The target is a colicin immunity domain-containing protein from Campylobacter concisus.

Target sequence: MSYNNFLELMNDFVNNKISADIYQTYFFKLLHDDNEFFDKYYDIMQDLFYDVEEYCSNKQLRNDGEIDEYELKNSTINTLKLIRIQE

Starting minibinder sequence: SKTEIELLVEDLLGNVATYAKAVAELKEAKEKGAPERKVEIAQEVVNGFGAIISNYIFRILYAASKTDDEDLKALGISTVEAVKARVAELNQ

The two are predicted to dock like this:
């Protein structure tokens, strides 16, 4: 399975079609494979990037600054809103 | 059909391979004097796959703590130790 579109990836996560673990994996895979969209919205996507990087699924092992799936989903929703405004 | 630990180990090893490639690509970008934005994104890819690897390590160790199958437990633990060693080597 792969994604070639950040909007599709973000929407699937927000709509609960994929888990946060899958979202994290494909986020960085897509960044590696095709970073054109990321570069276009760099300032907005940078904030989301740090949240995807800080996501940790294990609540008991989560360090200071790491976030859960709920926080990651809210960050992704906000990112989609910001991208819509800037378009 | 593969168990959860076996699938997680498989995925982890694939992501380690991609991590290694990303580290090499970052090094090459720096050596060739690539534009600052390209170097920044290459570094972010490395950091992102580092985060993926850490998350898989947590998931494998959790699954290993729950299984009664000593061979699967040993597979999970030994893979995690090998991956930690490999990542440390790549960061030298």
């Amino acid at each position: 399975m792969s994604y070639n579109n950040f909007l599709e990836l973000m929407n699937d996560f927000v709509n609960n079609k994929i888990s946060a673990d899958i979202y994290q994996t494909y986020f960085f895979k897509l960044l590696h494979d095709d970073n054109e969209f990321f570069d276009k919205y760099y300032d907005i996507m940078q904030d989301l990037f740090y949240d995807v990087e800080e996501y940790c699924s294990n609540k008991q092992l989560r360090n200071d600054g790491e976030i859960d799936e709920y926080e990651l989903k809210n960050s992704t929703i906000n990112t989609l809103k910001l991208i819509r405004i800037q378009e | 059909s593969k168990t959860e630990i076996e699938l997680l180990v498989e995925d982890l090893l694939g992501n380690v391979a991609t991590y290694a490639k990303a580290v090499a690509e970052l090094k090459e970008a720096k050596e060739k004097g690539a534009p600052e934005r390209k170097v920044e994104i290459a570094q972010e890819v490395v950091n992102g796959f580092g985060a993926i690897i850490s998350n898989y390590i947590f998931r494998i160790l959790y699954a290993a703590s729950k299984t009664d199958d000593e061979d699967l437990k040993a597979l999970g633990i030994s893979t995690v130790e090998a991956v930690k060693a490999r990542v440390a080597e790549l960061n030298q």

Every structure and binding outcome described here is computed rather than measured.

## Candidate 1: Phe58Arg

Phe58, on the binder's second helix, rests against Leu61 of the target. Predicted affinity for the Phe58Arg variant goes up sharply, and it becomes the working design, the base for further substitutions.

Arg58 hydrogen-bonds to the backbone of target Leu61 and forms a salt bridge with target Glu66, polar interactions that phenylalanine cannot offer and that probably explain the gain. Nearby, binder Asn55 trades its hydrogen bond to target Asp21 for one to the backbone of target Tyr55, and binder Tyr62 gains one to target Gln60.

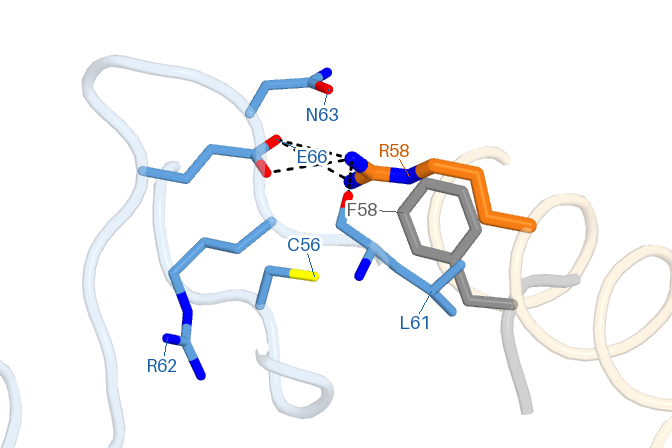
Phe58Arg, with the old side chain in gray, the new one in orange, and target residues including Leu61 and Glu66 in blue. The close-ups each come from a single predicted structure, whose polar contacts are dashed; the text counts only contacts that most of the models share.

## Candidate 2: Glu25Tyr

Glu25, on the binder's first helix, lies against target His32 and hydrogen-bonds to it. Glu25Tyr appears to impair predicted binding severely and is dropped.

The variant cannot be placed reliably on the target, so there are no new contacts to read. A bulky, neutral ring may be a poor replacement for a carboxylate beside this histidine.

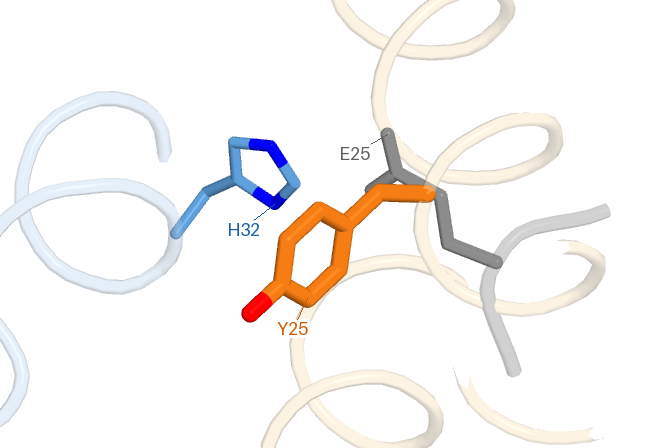
Glu25Tyr and target His32.

## Candidate 3: Glu25Gln

Glu25Gln changes the same partner of target His32 more gently, keeping its shape while removing its charge. The variant is predicted to bind more loosely than the working design, so Glu25 stays.

Gln25 still touches the histidine and hydrogen-bonds to it. With the contacts unchanged, the likely difference is the negative charge, which tyrosine also lacks.

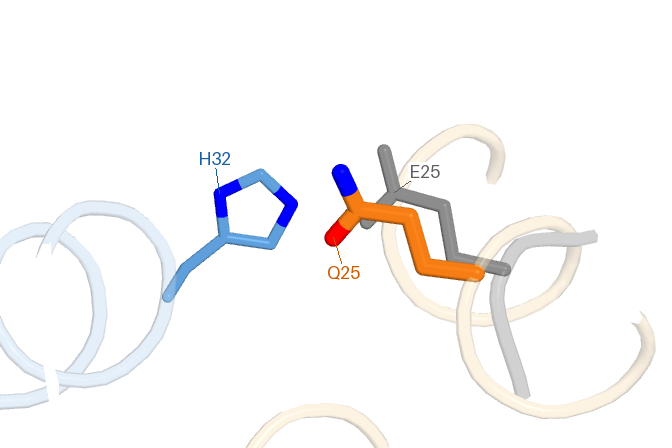
Glu25Gln beside target His32.

## Candidate 4: Glu40Lys

Glu40, on the binder's second helix, only grazes target Tyr42. The thing to know about Glu40Lys is that it strengthens the predicted interaction, and it joins the working design.

Lys40 settles against Tyr42, while target Asp39 gains a backbone hydrogen bond from binder Arg37 and a contact with binder Ile41. Lysine's long chain can lie along an aromatic ring, and its positive charge probably suits the neighborhood of Asp39.

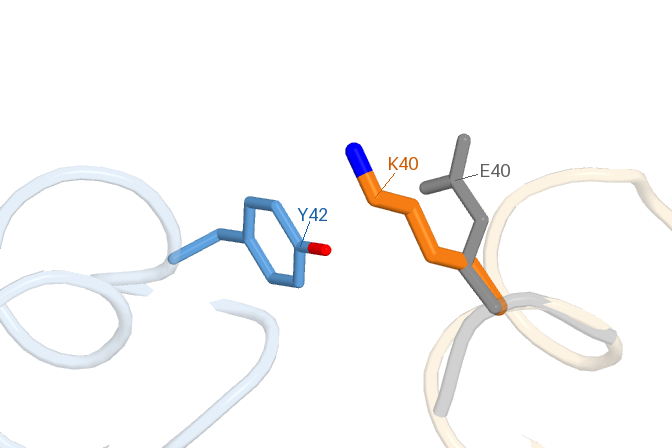
Glu40Lys beside target Tyr42.

## Candidate 5: Lys40Met + Phe49Leu

Binder Lys40 leans on target Tyr42, and binder Phe49, further along the same helix, touches target Phe28 and Lys29. The prediction places Lys40Met + Phe49Leu below the working design, and neither substitution is kept.

Met40 still meets Tyr42. Leu49 reaches only Phe28, and binder Ile52 loses target Thr25. The missing charge, the missing ring or both could be responsible.

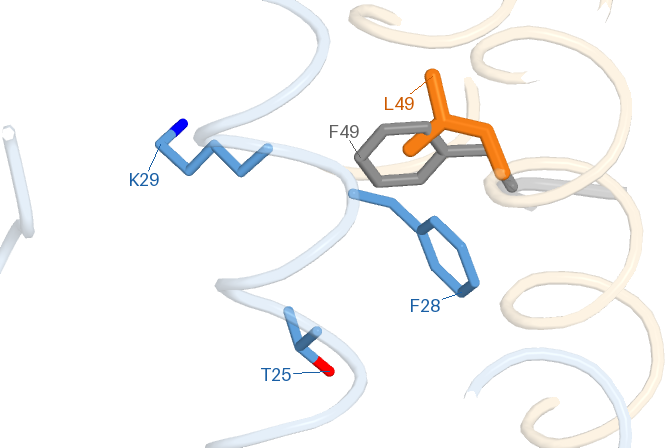
Phe49Leu with target Thr25, Phe28 and Lys29.

## Candidate 6: Gly48Trp

Gly48, midway along the binder's second helix, is just within reach of the target's Phe28, Phe49 and Glu53. Predicted affinity for the Gly48Trp variant falls steeply, so glycine stays.

Trp48 contacts target Gln24 and Phe28, but the binder now sits differently on the target. Glycine probably lets the helix approach closely, leaving no room for an indole ring in the original arrangement.

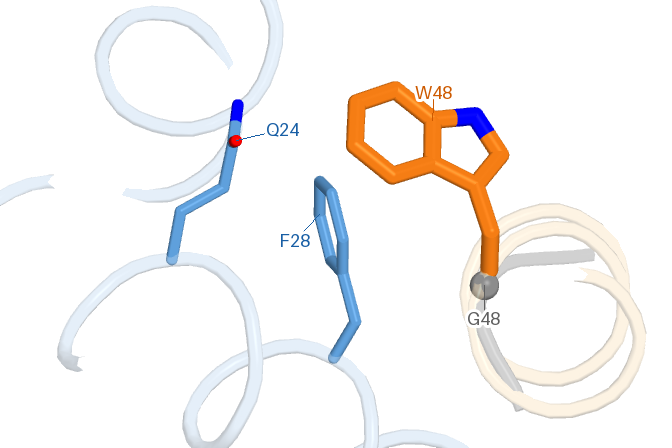
Gly48Trp with target Gln24 and Phe28, the old binder superimposed on the new pose.

## Candidate 7: Ile41Thr

Ile41, on the binder's second helix, nestles among target Leu31, Asn35, Phe38, Asp39 and Tyr42. Ile41Thr appears to do great harm to modelled binding and is set aside.

Thr41 reaches only Leu31 and Asn35, and binder Arg37 loses its hydrogen bond to the target's Asp39 backbone. Threonine is branched like isoleucine but shorter and polar, so it probably leaves this largely hydrophobic pocket underfilled.

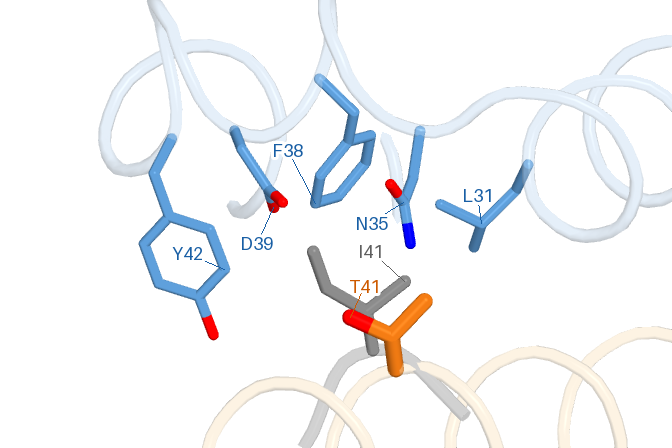
Ile41Thr among target Leu31, Asn35, Phe38, Asp39 and Tyr42.

## Candidate 8: Gly48Met

Gly48Met puts a flexible side chain where the binder's glycine skims target Phe28, Phe49 and Glu53. The variant is expected to bind far more loosely than the working design and is discarded.

No dependable arrangement of the complex emerges. Taken with the tryptophan result, this suggests that bulk itself is the problem: a residue with little contact need not have free space around it.

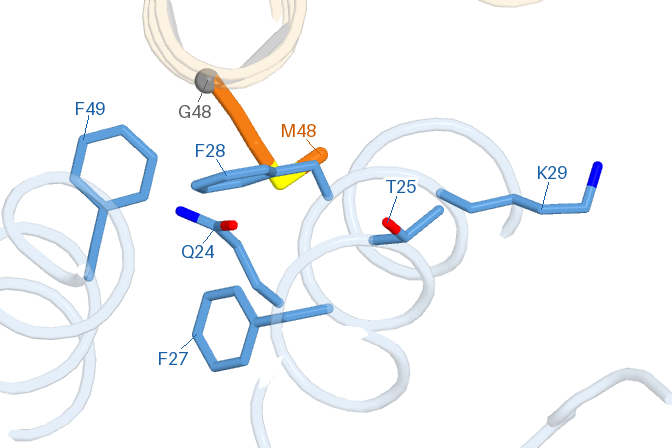
Gly48Met overlaid on the earlier design's pose, with target residues including Gln24, Phe28 and Phe49.

## Candidate 9: Ala51Gly

Binder Ala51, a helical turn beyond Gly48, only brushes target Glu53. The point to note about Ala51Gly is that it greatly weakens the predicted interaction, so alanine remains.

Gly51 makes no consistent contact with the target, but so small a loss hardly explains the result. Alanine favors helices much more than glycine does, and another glycine so near Gly48 may destabilize this stretch.

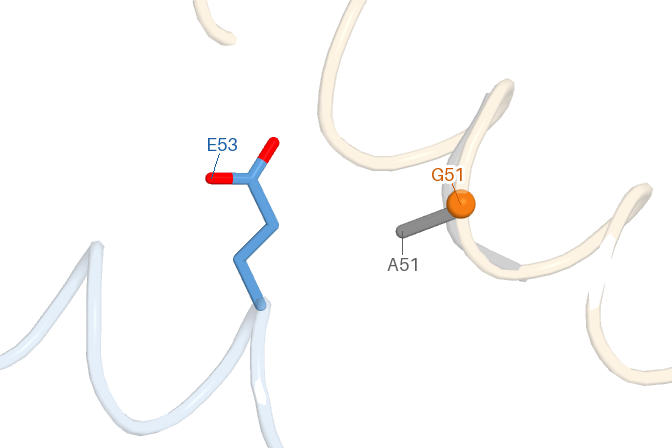
Ala51Gly near target Glu53.

## Candidate 10: Glu44His + Phe49Tyr

On the binder's second helix, Glu44 hydrogen-bonds to target Tyr42 and Gln46 and touches target Phe49, while the binder's own Phe49 meets target Phe28 and Lys29. Computation puts Glu44His + Phe49Tyr far below the working design, and the pair is dropped.

His44 lies against target Phe49 and Tyr50 and hydrogen-bonds to target Glu53 in place of the former partners. Tyr49 touches only Phe28, and binder Ile41 and Ile52 both lose contacts. The rearranged hydrogen bonds may be costly, but this candidate cannot separate the two substitutions.

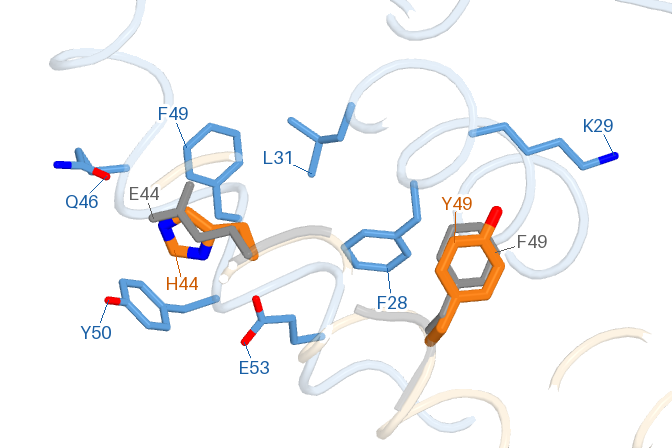
Glu44His + Phe49Tyr with target residues including Phe28, Gln46, Phe49, Tyr50 and Glu53.

## Candidate 11: Ala51Asn

Ala51Asn places a larger, polar side chain where the binder's alanine lightly meets target Glu53. Predicted affinity drops a long way, and Ala51 is retained.

Asn51 presses against Glu53 and hydrogen-bonds to its backbone, but binder Asn55 loses its bond to the backbone of target Tyr55. Asparagine may crowd the site, and like glycine it is a poorer helix former than alanine, which would fit both results here.

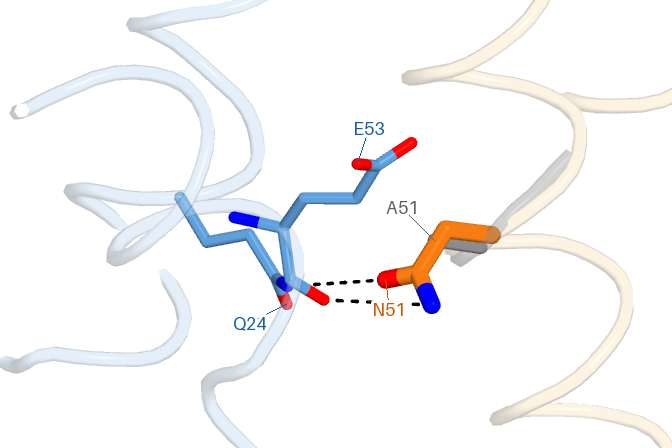
Ala51Asn with target Gln24 and Glu53.

## Candidate 12: Val45Glu

Val45, on the binder's second helix, sits against target Leu31 and His32. Val45Glu appears to have little effect on predicted binding and is not carried forward.

Glu45 keeps only Leu31. Binder Glu25 loses its hydrogen bond to His32, and binder Ile41 loses target Asn35. The contacts do not explain why these losses are tolerated.

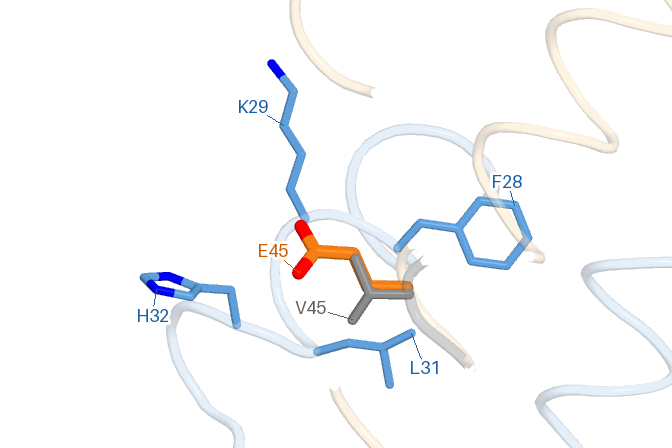
Val45Glu with target Phe28, Lys29, Leu31 and His32.

## Candidate 13: Glu44Arg

Glu44Arg reverses the charge of the binder residue that hydrogen-bonds to target Tyr42 and Gln46 and rests on target Phe49. Binding is predicted to be much looser than for the working design, so Glu44 stays.

Arg44 keeps Gln46 and Phe49 but bonds to target Tyr50 instead of Tyr42, and binder Lys40 also loses Tyr42. Histidine gave up the Tyr42 bond too, which suggests that glutamate's reach and ability to accept hydrogen bonds suit this spot.

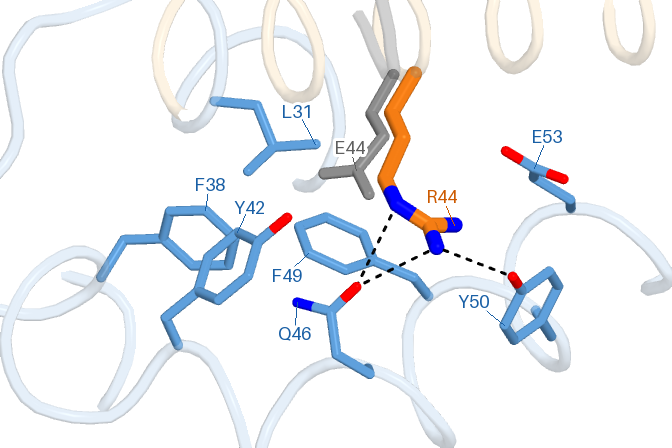
Glu44Arg with target residues including Tyr42, Gln46, Phe49 and Tyr50.

## Candidate 14: Arg59Glu

Arg59, on the binder's second helix, forms a salt bridge with target Asp21 in the starting design, but in the working design it simply touches target Leu61. What matters about Arg59Glu is that it strengthens the computed interaction, and it is carried forward.

Glu59 keeps Leu61 and adds packing and a hydrogen bond with Asn58 in a target loop. That bond may account for the gain, perhaps helped by less repulsion from the binder's neighboring Arg58.

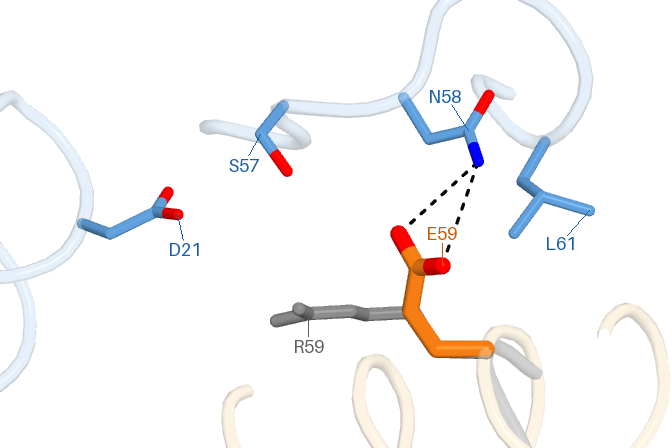
Arg59Glu with target Asp21, Ser57, Asn58 and Leu61.

## Candidate 15: Phe49Trp + Arg58Asp

Binder Phe49 contacts target Phe28 and Lys29, while binder Arg58 engages the target's Leu61 backbone and Glu66. Modelling ranks Phe49Trp + Arg58Asp far below the working design, and both are discarded.

The binder finds no trustworthy position on the target. Aspartate would break the salt bridge and could repel Glu66, and tryptophan may be too large for its site, but neither effect is isolated here.

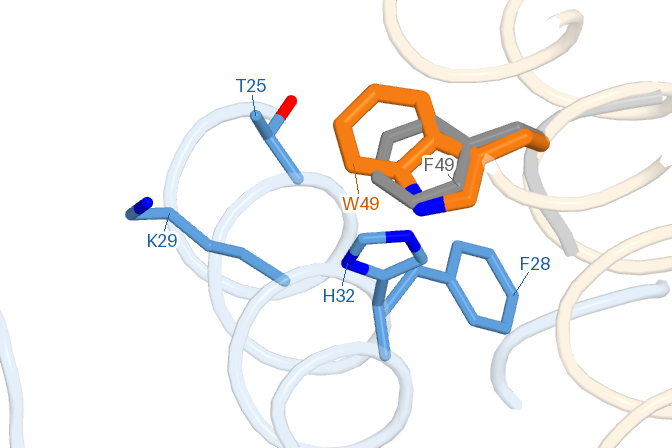
Phe49Trp with target Thr25, Phe28, Lys29 and His32.

## Candidate 16: Lys21Glu

Lys21, on the binder's first helix, touches target His32 in the starting design but has no persistent partner in the working design. Predicted affinity for the Lys21Glu variant stays about the same, and lysine is kept.

Glu21 makes only glancing contact with His32. The position is probably too peripheral for its charge to matter much.

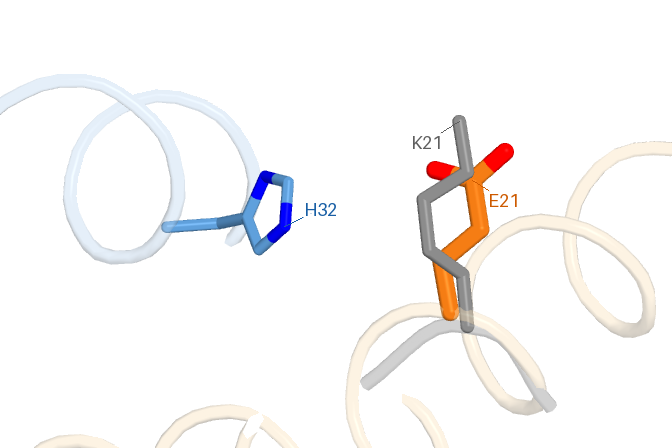
Lys21Glu near target His32.

## Candidate 17: Phe49Tyr + Ile52Leu

Binder Phe49 rests on target Phe28 and Lys29, and binder Ile52, a turn away, on target Gln24, Thr25 and Phe28. Phe49Tyr + Ile52Leu appears to improve predicted binding, and both enter the working design.

Tyr49 stays on Phe28 and hydrogen-bonds to the Lys29 backbone, while Leu52 keeps Gln24 and Phe28. The added hydroxyl, leucine's different shape or their combination may help. Tyr49 makes no such bond in candidate 10, so its value may depend on its neighbors.

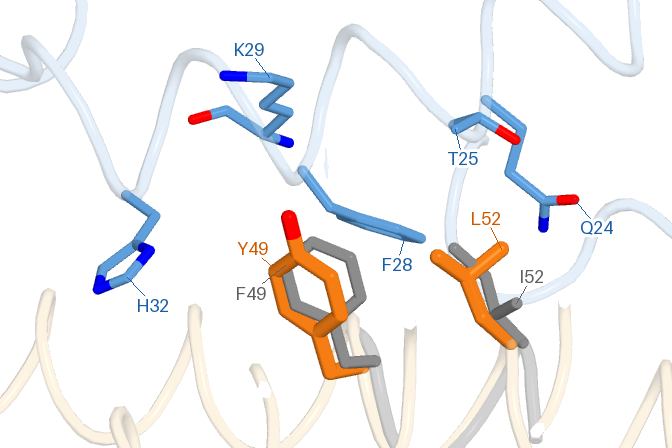
Phe49Tyr + Ile52Leu with target Gln24, Thr25, Phe28, Lys29 and His32.

## Candidate 18: Glu59Tyr + Tyr62Trp

Late in the binder's second helix, Glu59 hydrogen-bonds to target Asn58 and Tyr62 to target Gln60, and both touch target Leu61. The thing to know about Glu59Tyr + Tyr62Trp is that it leaves the predicted interaction about as strong as before, so the working design stands.

Tyr59 spreads over target Cys56, Asn58 and Leu61 and hydrogen-bonds to the side chain and backbone of target Ser57. Trp62 touches Gln60 and Leu61 without a hydrogen bond. The new contacts may simply offset the lost bonds.

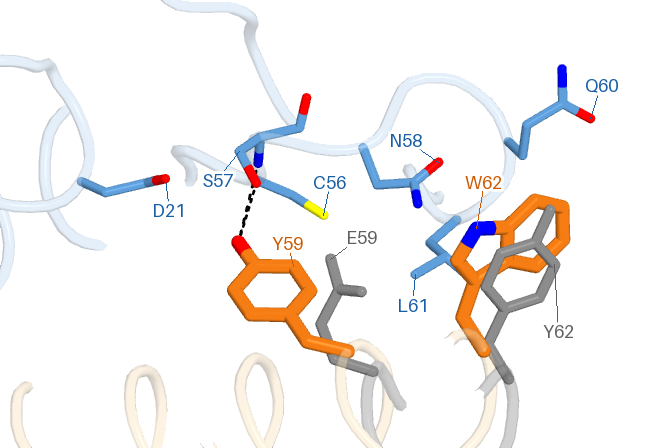
Glu59Tyr + Tyr62Trp with target residues including Cys56, Ser57, Asn58, Gln60 and Leu61.

## Candidate 19: Tyr49Glu

Binder Tyr49 lies against target Phe28 and bonds to the backbone of target Lys29. The prediction places Tyr49Glu far below the working design, so tyrosine stays.

The complex can no longer be modelled with confidence. Although a target lysine is close by, a carboxylate probably cannot replace an aromatic ring against Phe28.

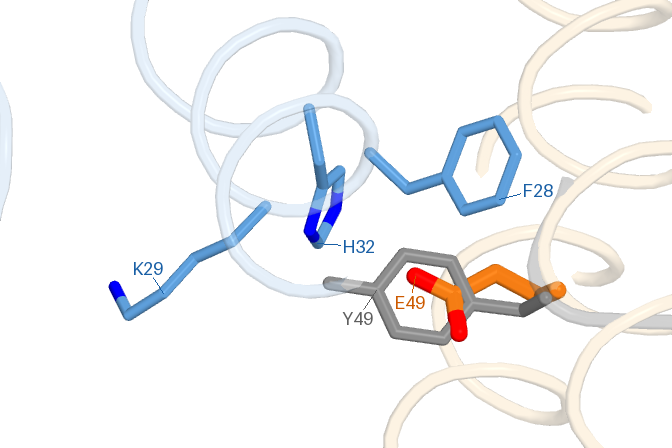
Tyr49Glu overlaid on the earlier design's pose, with target Phe28, Lys29 and His32.

## The resulting design

The best design overall is candidate 17, which carries Glu40Lys + Phe49Tyr + Ile52Leu + Phe58Arg + Arg59Glu. It is predicted to bind far better than the starting design, and its interface is modelled with confidence.

Final sequence: SKTEIELLVEDLLGNVATYAKAVAELKEAKEKGAPERKVKIAQEVVNGYGALISNYIREILYAASKTDDEDLKALGISTVEAVKARVAELNQ

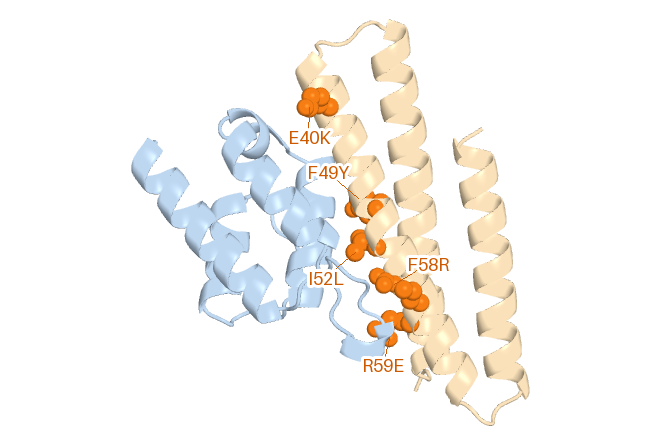
The whole final complex, with the target in pale blue, the binder in pale orange, and side chains that differ from the start as orange spheres.

## What this target wants from a binder

The predictions favor an interface carried by the binder's second helix. At its center they favor hydrophobic Ile41 in the pocket lined by target Leu31, Phe38 and Tyr42, and aromatic Tyr49 together with Leu52 against target Phe28. Binder Gly48 and Ala51 are best left as they are, despite their faint contacts.

Around that center, the predictions favor specific polar partners: binder Glu25 for target His32, Glu44 for target Tyr42 and Gln46, and positive Lys40 beside target Tyr42. At the other end, they favor binder Arg58 for target Glu66 and the Leu61 backbone, and Glu59 for target Asn58. Binder Arg37, Asn55 and Tyr62 also make hydrogen bonds, though none is varied alone, while positions 21 and 45 tolerate glutamate.

The changes to avoid, by these predictions, are bulk at binder position 48, glycine or asparagine at 51, a smaller polar residue at 41, an acid at 49, arginine at 44 and loss of the carboxylate at 25.